# Nanobody substitutions against CipC

Target, the CipC protein from Mucorineae: MGLFDKFSEQHGEVQNTAHEHKGHLSHELIAGAASFEAIKAYNKHCEENGKPVDHGTAKALLAGFAGMALDKLIETKGLDFIDKQKAKRHAEDEVKQYYEEEH

Starting binder, a nanobody (VHH): QVQLVESGGGLVQAGGSLRLSCVVSGSDFDGDLMGWYRQAPGKQRELVAAISPSGITAYVDSVKGRFTISKDNAKKTVYLQMNSLKPEDTADYFCNLVERPDFSNDVWGQGTQVTVSS

The two are predicted to dock like this:
């Protein structure tokens, strides 16, 4: 199973977790859900605006989308209890790993 | 409708500093991904820096350690502090916004010129 498929499953788990059970969501699971959304948004942005030629530039932009997706999940799912910095580093690492495997 | 107005460009000597500002209107701002891109004559536009709604930042390698992206949610303004400027940094600099609702709706400013003389 590829990284994107793993992120898709993690995203589904976060989306399907009832409010009263949200306290059991780990930063790793939330970061994976954010990575899924980030990759989808990044791909759409690049389809409309062109792909960055430089791999360093592409990874930086994808990391920015990961941060945005994480912030969206925290706000919309009421996940203020998580360690944001830990989830940030995990999501950034996961999307960069995804990028490297796809190139 | 969302509008982005850049300012702060100009002529500066190598080694100098500039601070770019981008004021956003017509958007929530707090939930948007903000970025700075640049385009030199005859070259493709390239990402310089991005900042997420929570302040998570990313930079391209060529500016890392020299440029800093930041924002002020109260003023709906994103900044690019550019230090240790080099002639290679000469370009039009554009502010970019990606609206959180669908992540695919992005807006561009008109640009502000930065010229670094040797």
């Amino acid at each position: 199973m590829g990284l994107f498929d793993k992120f898709s499953e993690q995203h589904g788990e976060v989306q399907n977790t009832a409010h009263e059970h949200k306290g059991h969501l780990s930063h790793e699971l939330i970061a994976g859900a954010a990575s899924f959304e980030a990759i989808k948004a990044y791909n759409k942005h690049c389809e409309e605006n062109g792909k960055p030629v430089d791999h360093g530039t592409a990874k930086a932009l994808l990391a920015g989308f990961a941060g945005m997706a994480l912030d969206k999940l925290i706000e919309t799912k009421g996940l203020d209890f998580i360690d944001k910095q830990k989830a940030k580093r995990h999501a950034e690492d996961e999307v960069k790993q995804y990028y490297e495997e796809e190139h | 409708q969302v509008q982005l107005v850049e300012s702060g460009g100009g002529l500066v000597q190598a080694g100098g500093s500039l601070r770019l500002s981008c004021v956003v209107s017509g958007s929530d701002f707090d939930g948007d991904l903000m970025g700075w891109y640049r385009q030199a004559p005859g070259k493709q536009r390239e990402l310089v820096a991005a900042i997420s709604p929570s302040g998570i930042t990313a930079y391209v390698d060529s500016v890392k350690g020299r440029f800093t992206i930041s924002k002020d949610n109260a003023k709906k303004t994103v900044y690019l502090q550019m230090n240790s400027l080099k002639p290679e940094d000469t370009a039009d600099y554009f502010c970019n916004l990606v609206e959180r609702p669908d992540f695919s709706n992005d807006v561009w400013g008109q640009g502000t010129q930065v010229t670094v003389s040797s």

The site is largely helical. The starting binder covers a nonpolar patch around target Leu61, Phe65 and Met68, flanked by His45, Glu48 and Asn49 and by the charged Asp71, Lys72 and Glu75. Residues are numbered sequentially along each chain, not by an antibody scheme.

However plausible, all structures and binding effects here are computed, not measured. Each variant is built on and compared with the incumbent, the best design so far.

## F103L

Would F103L change how strongly the binder is predicted to bind?

Result: Yes, it is predicted to bind more strongly, and it becomes the incumbent. In binder CDR3, leucine lies against the same target residues as phenylalanine: Ala41, Met68, Ala69 and Lys72. The pose shifts, however. Binder Tyr59 gains a backbone hydrogen bond to target Thr57 and binder Asp61 meets target Asp54, despite their like charges, while binder Leu33, Leu47 and Ser52 lose some packing. The smaller side chain may let the nanobody settle differently.

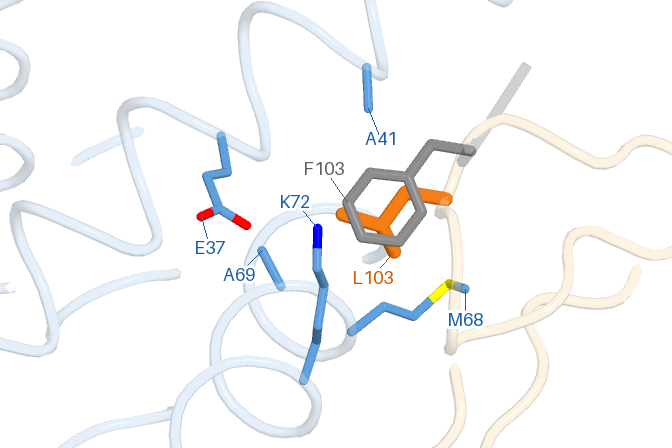
F103L near target Ala41, Met68, Ala69 and Lys72, with the old side chain gray, the new one orange and target residues blue. In every panel, a dashed line is a polar contact in that particular model; the text goes by what most predictions agree on, which may be fewer bonds.

## D106E

True or false: D106E would boost predicted affinity.

Result: False; predicted affinity goes down. In the incumbent, CDR3 Asp106 hydrogen-bonds to target His45 and Asn49, close to the like charge of Glu48. With glutamate, no reliable binding arrangement emerges. Its extra length may spoil the hydrogen bonds without relieving the repulsion.

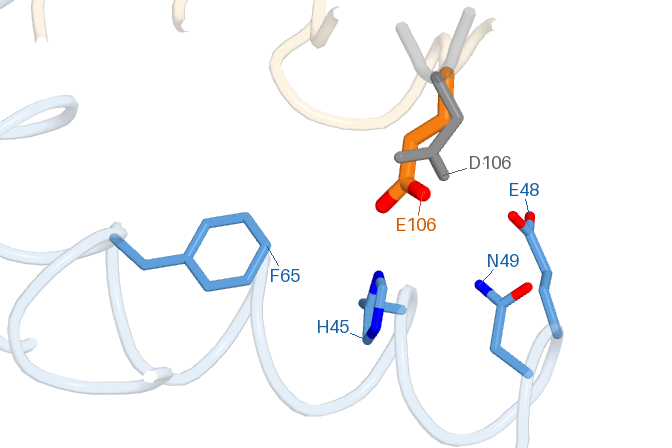
D106E near target His45, Glu48 and Asn49.

## A58V

Is the predicted effect of A58V on affinity positive, negative or null?

Result: Negative. Binder Ala58, in CDR2, rests against target Thr57 and Ala60, whereas the valine variant cannot be placed with confidence. A methyl group suits close approach to a helix, and a branched side chain probably needs too much room.

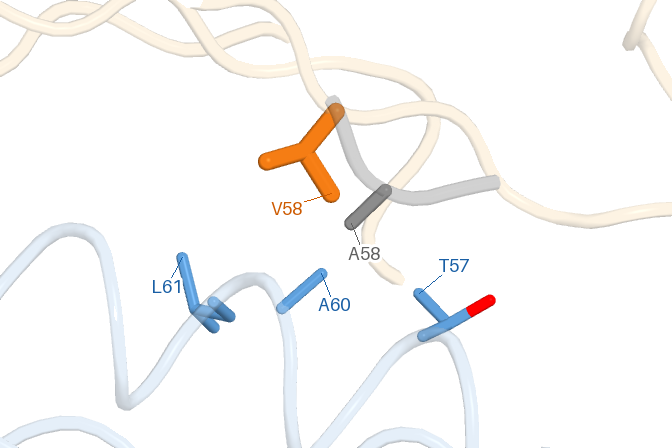
A58V near target Thr57, Ala60 and Leu61.

## N96D

How does the N96D variant compare with the incumbent in predicted affinity?

Result: It falls short. Binder Asn96, at the base of CDR3, only grazes target His45, and aspartate leaves the pose uncertain. So slight a contact does not explain the loss, though a charge may be costly in a sheltered position.

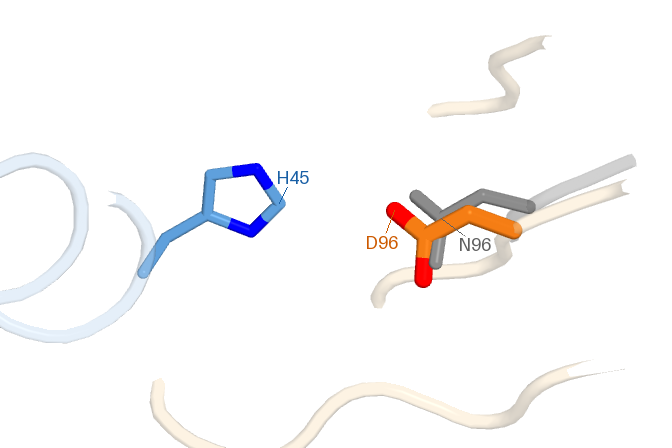
N96D near target His45.

## V98F

Is the V98F variant likely to gain or lose predicted affinity?

Result: It is likely to lose a great deal. CDR3 Val98 nestles against target Phe65 and Met68, and phenylalanine yields no dependable pose. Both residues are hydrophobic, so the ring is probably too large for the space.

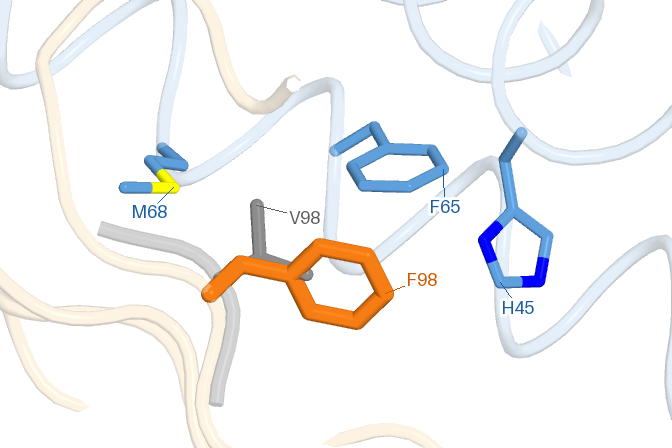
V98F near target His45, Phe65 and Met68.

## R100F

Would R100F leave the modelled binding any different?

Result: Yes, it is predicted to be much stronger, and this variant becomes the incumbent. CDR3 Arg100 lies against target Asp71 and forms a salt bridge with Glu75. Phenylalanine gives up that bridge but packs against Asp71, Lys72 and Glu75. Charged side chains also have nonpolar stems, and covering them may be worth more than an exposed ion pair.

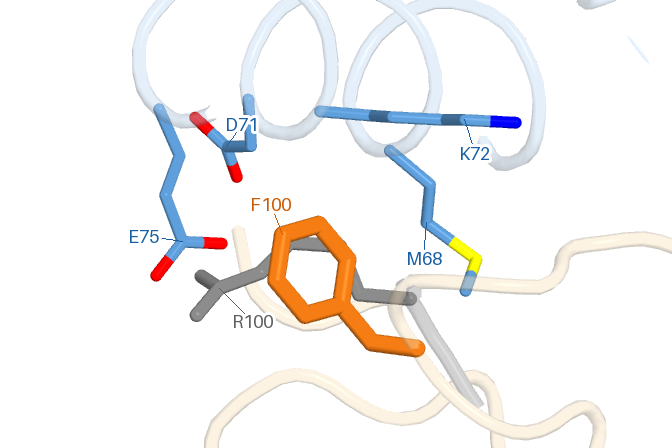
R100F near target Asp71, Lys72 and Glu75.

## L33T/D106N

True or false: L33T/D106N would raise computed affinity.

Result: False; computed affinity drops sharply. Binder Leu33, in CDR1, covers target Phe65 and Met68, while Asp106 hydrogen-bonds to target His45 and Asn49. The double variant has no trustworthy pose. Shorter, more polar threonine may cover the hydrophobic patch poorly, but the two substitutions' effects cannot be separated.

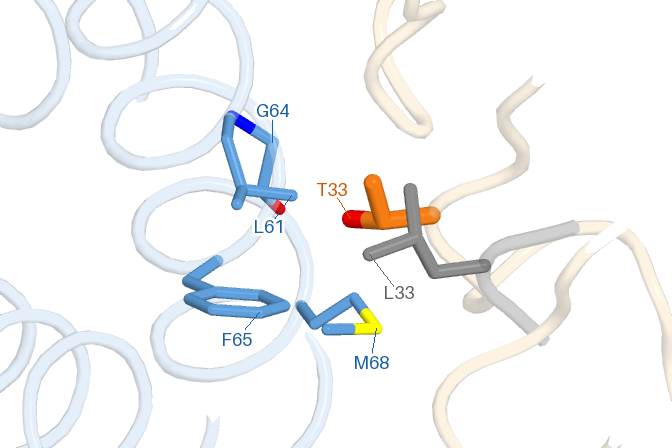
L33T near target Leu61, Gly64, Phe65 and Met68.

## S54A

Is S54A expected to have a positive, negative or null effect on affinity?

Result: Strongly negative, by prediction. In the incumbent, CDR2 Ser54 only brushes target Lys88 and Glu92, yet removing its hydroxyl leaves no convincing pose. These contacts do not account for so large a loss. A polar group may suit the charged surroundings or help shape the loop.

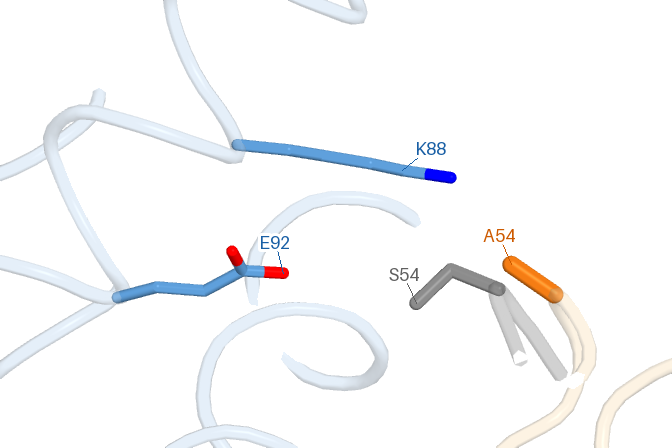
S54A, laid onto the earlier design's pose, near target Lys88 and Glu92.

## D106S

How does the D106S variant measure up to the incumbent in modelled affinity?

Result: It matches closely, and the incumbent stays. Binder Ser106 makes only light contact with target Asn49. Aspartate's hydrogen bonds to His45 and Asn49 are gone, but so is its repulsion with target Glu48, and the two effects may cancel.

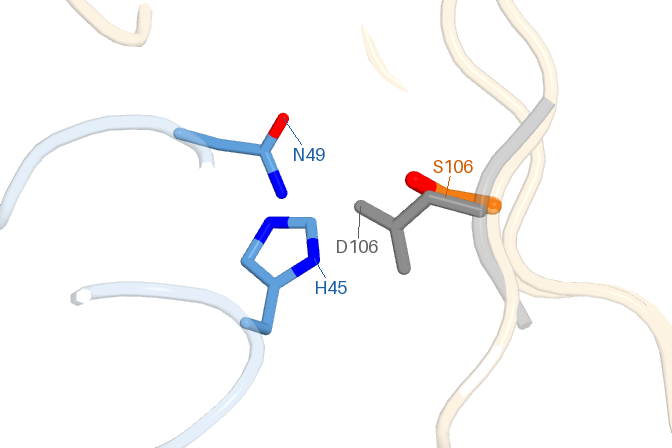
D106S near target His45 and Asn49.

## I56Y

Should the I56Y variant be expected to gain or lose affinity?

Result: It is expected to lose heavily. CDR2 Ile56 fits against target Ala63 and Glu92, while the tyrosine variant finds no well-defined placement. The long, rigid ring probably cannot fit where the compact aliphatic side chain does.

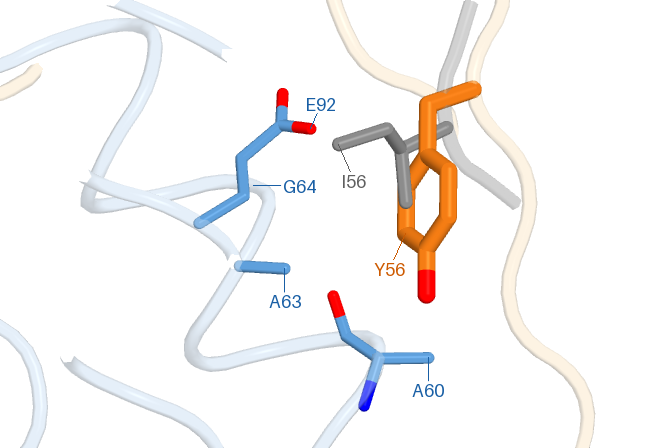
I56Y, laid onto the earlier design's pose, near target Ala60, Ala63, Gly64 and Glu92.

## P53V/S104Y

Would P53V/S104Y make any difference to predicted binding?

Result: Yes, it is predicted to be much weaker. In binder CDR2, Pro53 packs against target Met68, whereas valine only skims Met68 and Asp71. In CDR3, Tyr104 keeps serine's contact with target Lys44 and adds Ala41. Elsewhere, binder Leu33 and Phe100 gain packing while Tyr37, Ser52 and Ile56 lose some. Losing proline's rigidity or adding tyrosine's bulk could each disturb the fit, and neither is tested alone.

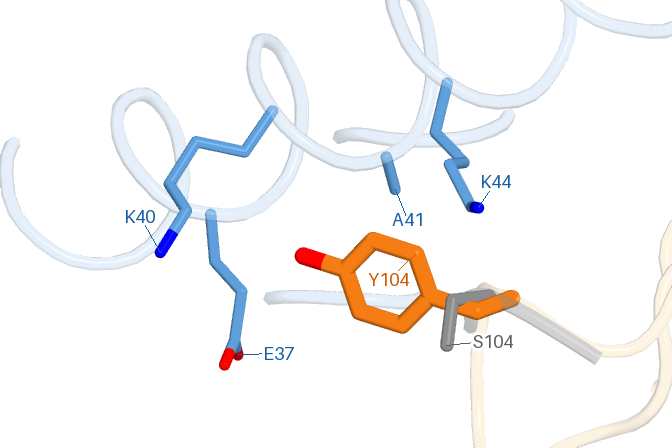
S104Y near target Glu37, Lys40, Ala41 and Lys44.

## D106Y

True or false: D106Y would improve predicted affinity.

Result: False; predicted affinity falls steeply. Tyrosine replaces the binder aspartate that hydrogen-bonds to target His45 and Asn49, and no credible pose remains. Since serine is tolerated and glutamate is not, excess size is a likelier cause than loss of charge.

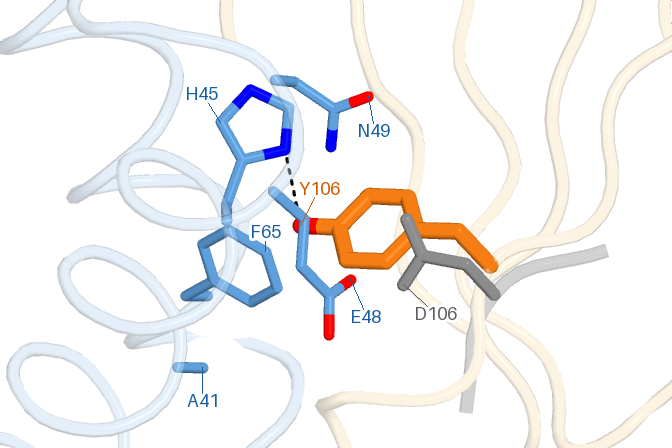
D106Y near target His45, Glu48, Asn49 and Phe65.

## T57K

Is the computed effect of T57K on affinity positive, negative or null?

Result: Essentially null, so the incumbent stays. Binder position 57, in CDR2, scarcely reaches target Ala60 as either threonine or lysine, although neighboring binder Ala58 loses contact with target Leu61. The side chain probably faces solvent, where a charge matters little.

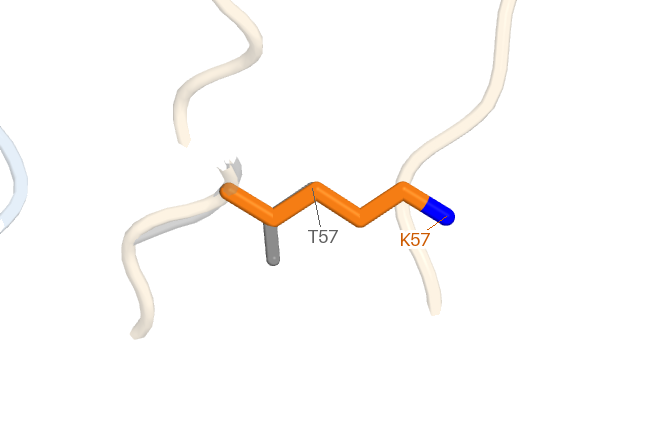
T57K, with no target residue close enough to be drawn.

## P101A/D106S

How does the P101A/D106S variant compare with the incumbent in expected affinity?

Result: It is predicted to outperform it by a wide margin and becomes the incumbent. CDR3 Pro101 hardly meets target Lys72, but Ala101 forms a backbone hydrogen bond to it, as does neighboring Phe100. Binder Ser106 hydrogen-bonds to target Asn49, dropping aspartate's bond to His45 and its repulsion with Glu48. Binder Leu33 gains packing on target Leu61 and Gly64, while binder Tyr37, Ala58 and Leu103 lose some contact.

Because D106S alone is neutral, the gain probably comes from P101A, by itself or in concert with the serine. Removing the proline ring may free the backbone to turn toward Lys72.

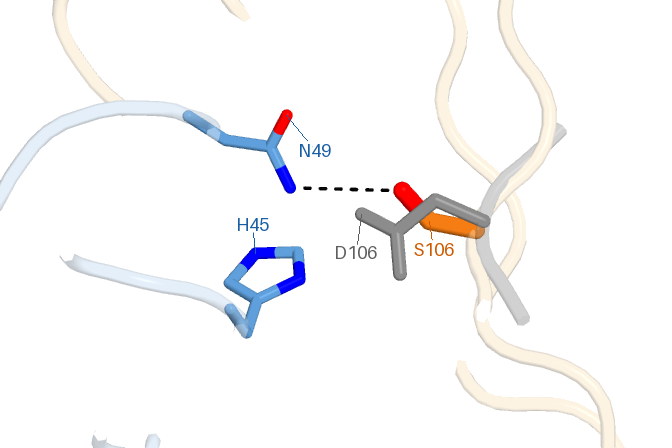
D106S near target His45 and Asn49.

## V98T

Is the V98T variant likely to gain or lose computed affinity?

Result: A large loss is likely. Binder Thr98 touches target Phe65 just as valine does, but binder Phe100 loses its backbone hydrogen bond to target Lys72. Threonine has nearly valine's shape, so the trouble may be its hydroxyl facing a nonpolar surface. Together with V98F, this suggests that both size and hydrophobicity matter here.

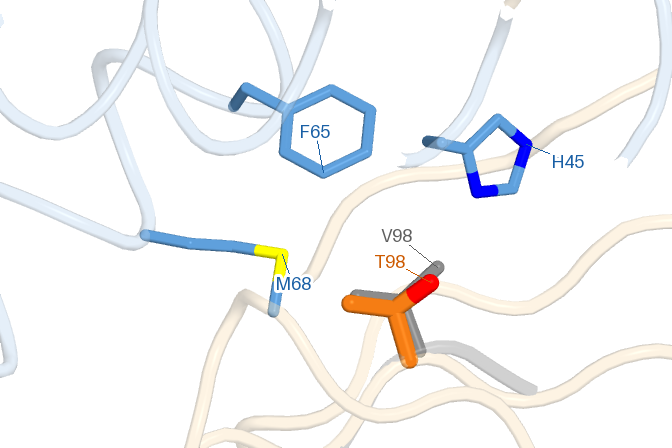
V98T near target His45, Phe65 and Met68.

## S54D

Would S54D alter the predicted strength of binding?

Result: Yes, binding is predicted to be stronger, and the variant becomes the incumbent. Where binder Ser54 only grazes target Lys88, aspartate packs against it and forms a salt bridge. That pairing apparently outweighs the nearby like charges of target Asp71 and Glu92. As with S54A, the outcome suggests that this position favors a polar side chain.

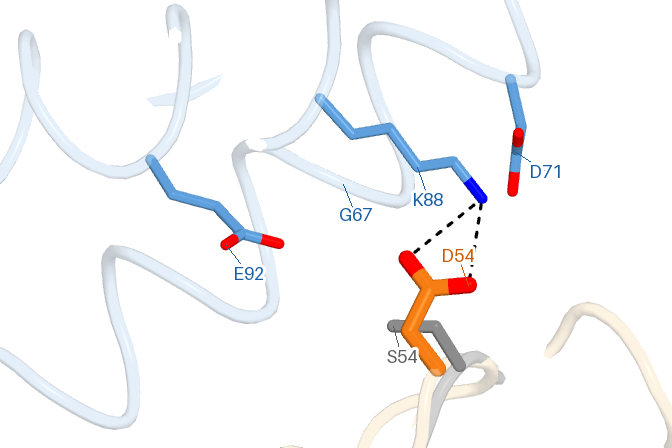
S54D near target Asp71, Lys88 and Glu92.

## N96D

True or false: N96D would boost the present incumbent's predicted affinity.

Result: False; predicted affinity goes far down. Binder Asn96 still makes only marginal contact with target His45, and aspartate again leaves the pose unresolved. The contact offers little explanation, but losses in two backgrounds suggest that this position needs the neutral amide rather than a negative charge.

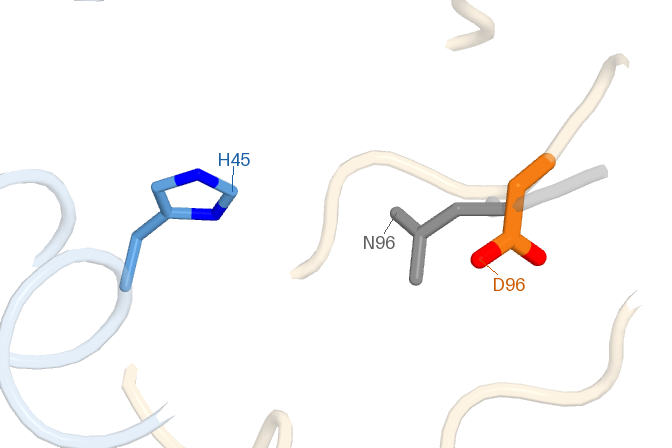
N96D near target His45.

## The final design

The best design overall carries S54D/R100F/P101A/F103L/D106S. It is predicted to bind far better than the starting nanobody, with a confidently modelled interface.

Final sequence: QVQLVESGGGLVQAGGSLRLSCVVSGSDFDGDLMGWYRQAPGKQRELVAAISPDGITAYVDSVKGRFTISKDNAKKTVYLQMNSLKPEDTADYFCNLVEFADLSNSVWGQGTQVTVSS

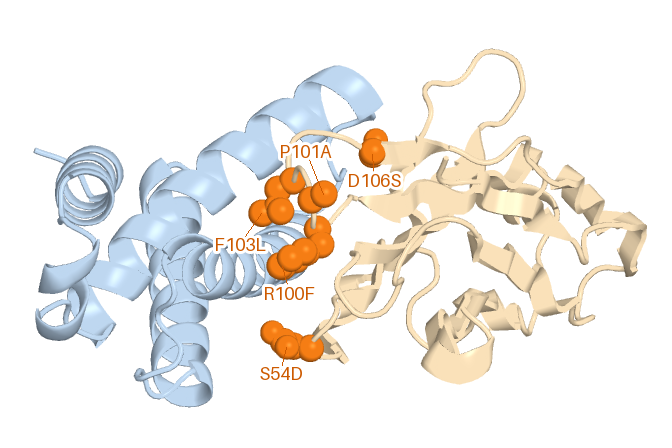
The whole final complex, with the target pale blue, the binder pale orange and the side chains that differ from the start as orange spheres.

## What this target wants from a binder

The predictions favor compact hydrophobic side chains over the target's nonpolar patch. Binder Leu33 covers target Leu61, Gly64, Phe65 and Met68, binder Val98 meets Phe65, and binder Leu103 meets Met68 and Ala69. In CDR2, Pro53, Ile56 and Ala58 continue the close fit.

At the charged rim, they favor a binder phenylalanine at 100, lying across target Asp71, Lys72 and Glu75, followed by alanine at 101, whose backbone can bond to Lys72. Binder position 54 does best as an aspartate paired with target Lys88. Near target Asn49, a small polar residue suits binder position 106, while framework Tyr37 and Trp108 hydrogen-bond to target His45 and Asn49, respectively.

The predictions argue against extra bulk at binder positions 56, 58, 98 and 106, a hydroxyl at 98, alanine at 54 and aspartate at 96. L33T/D106N and P53V/S104Y are disfavored as pairs, with their individual effects unknown.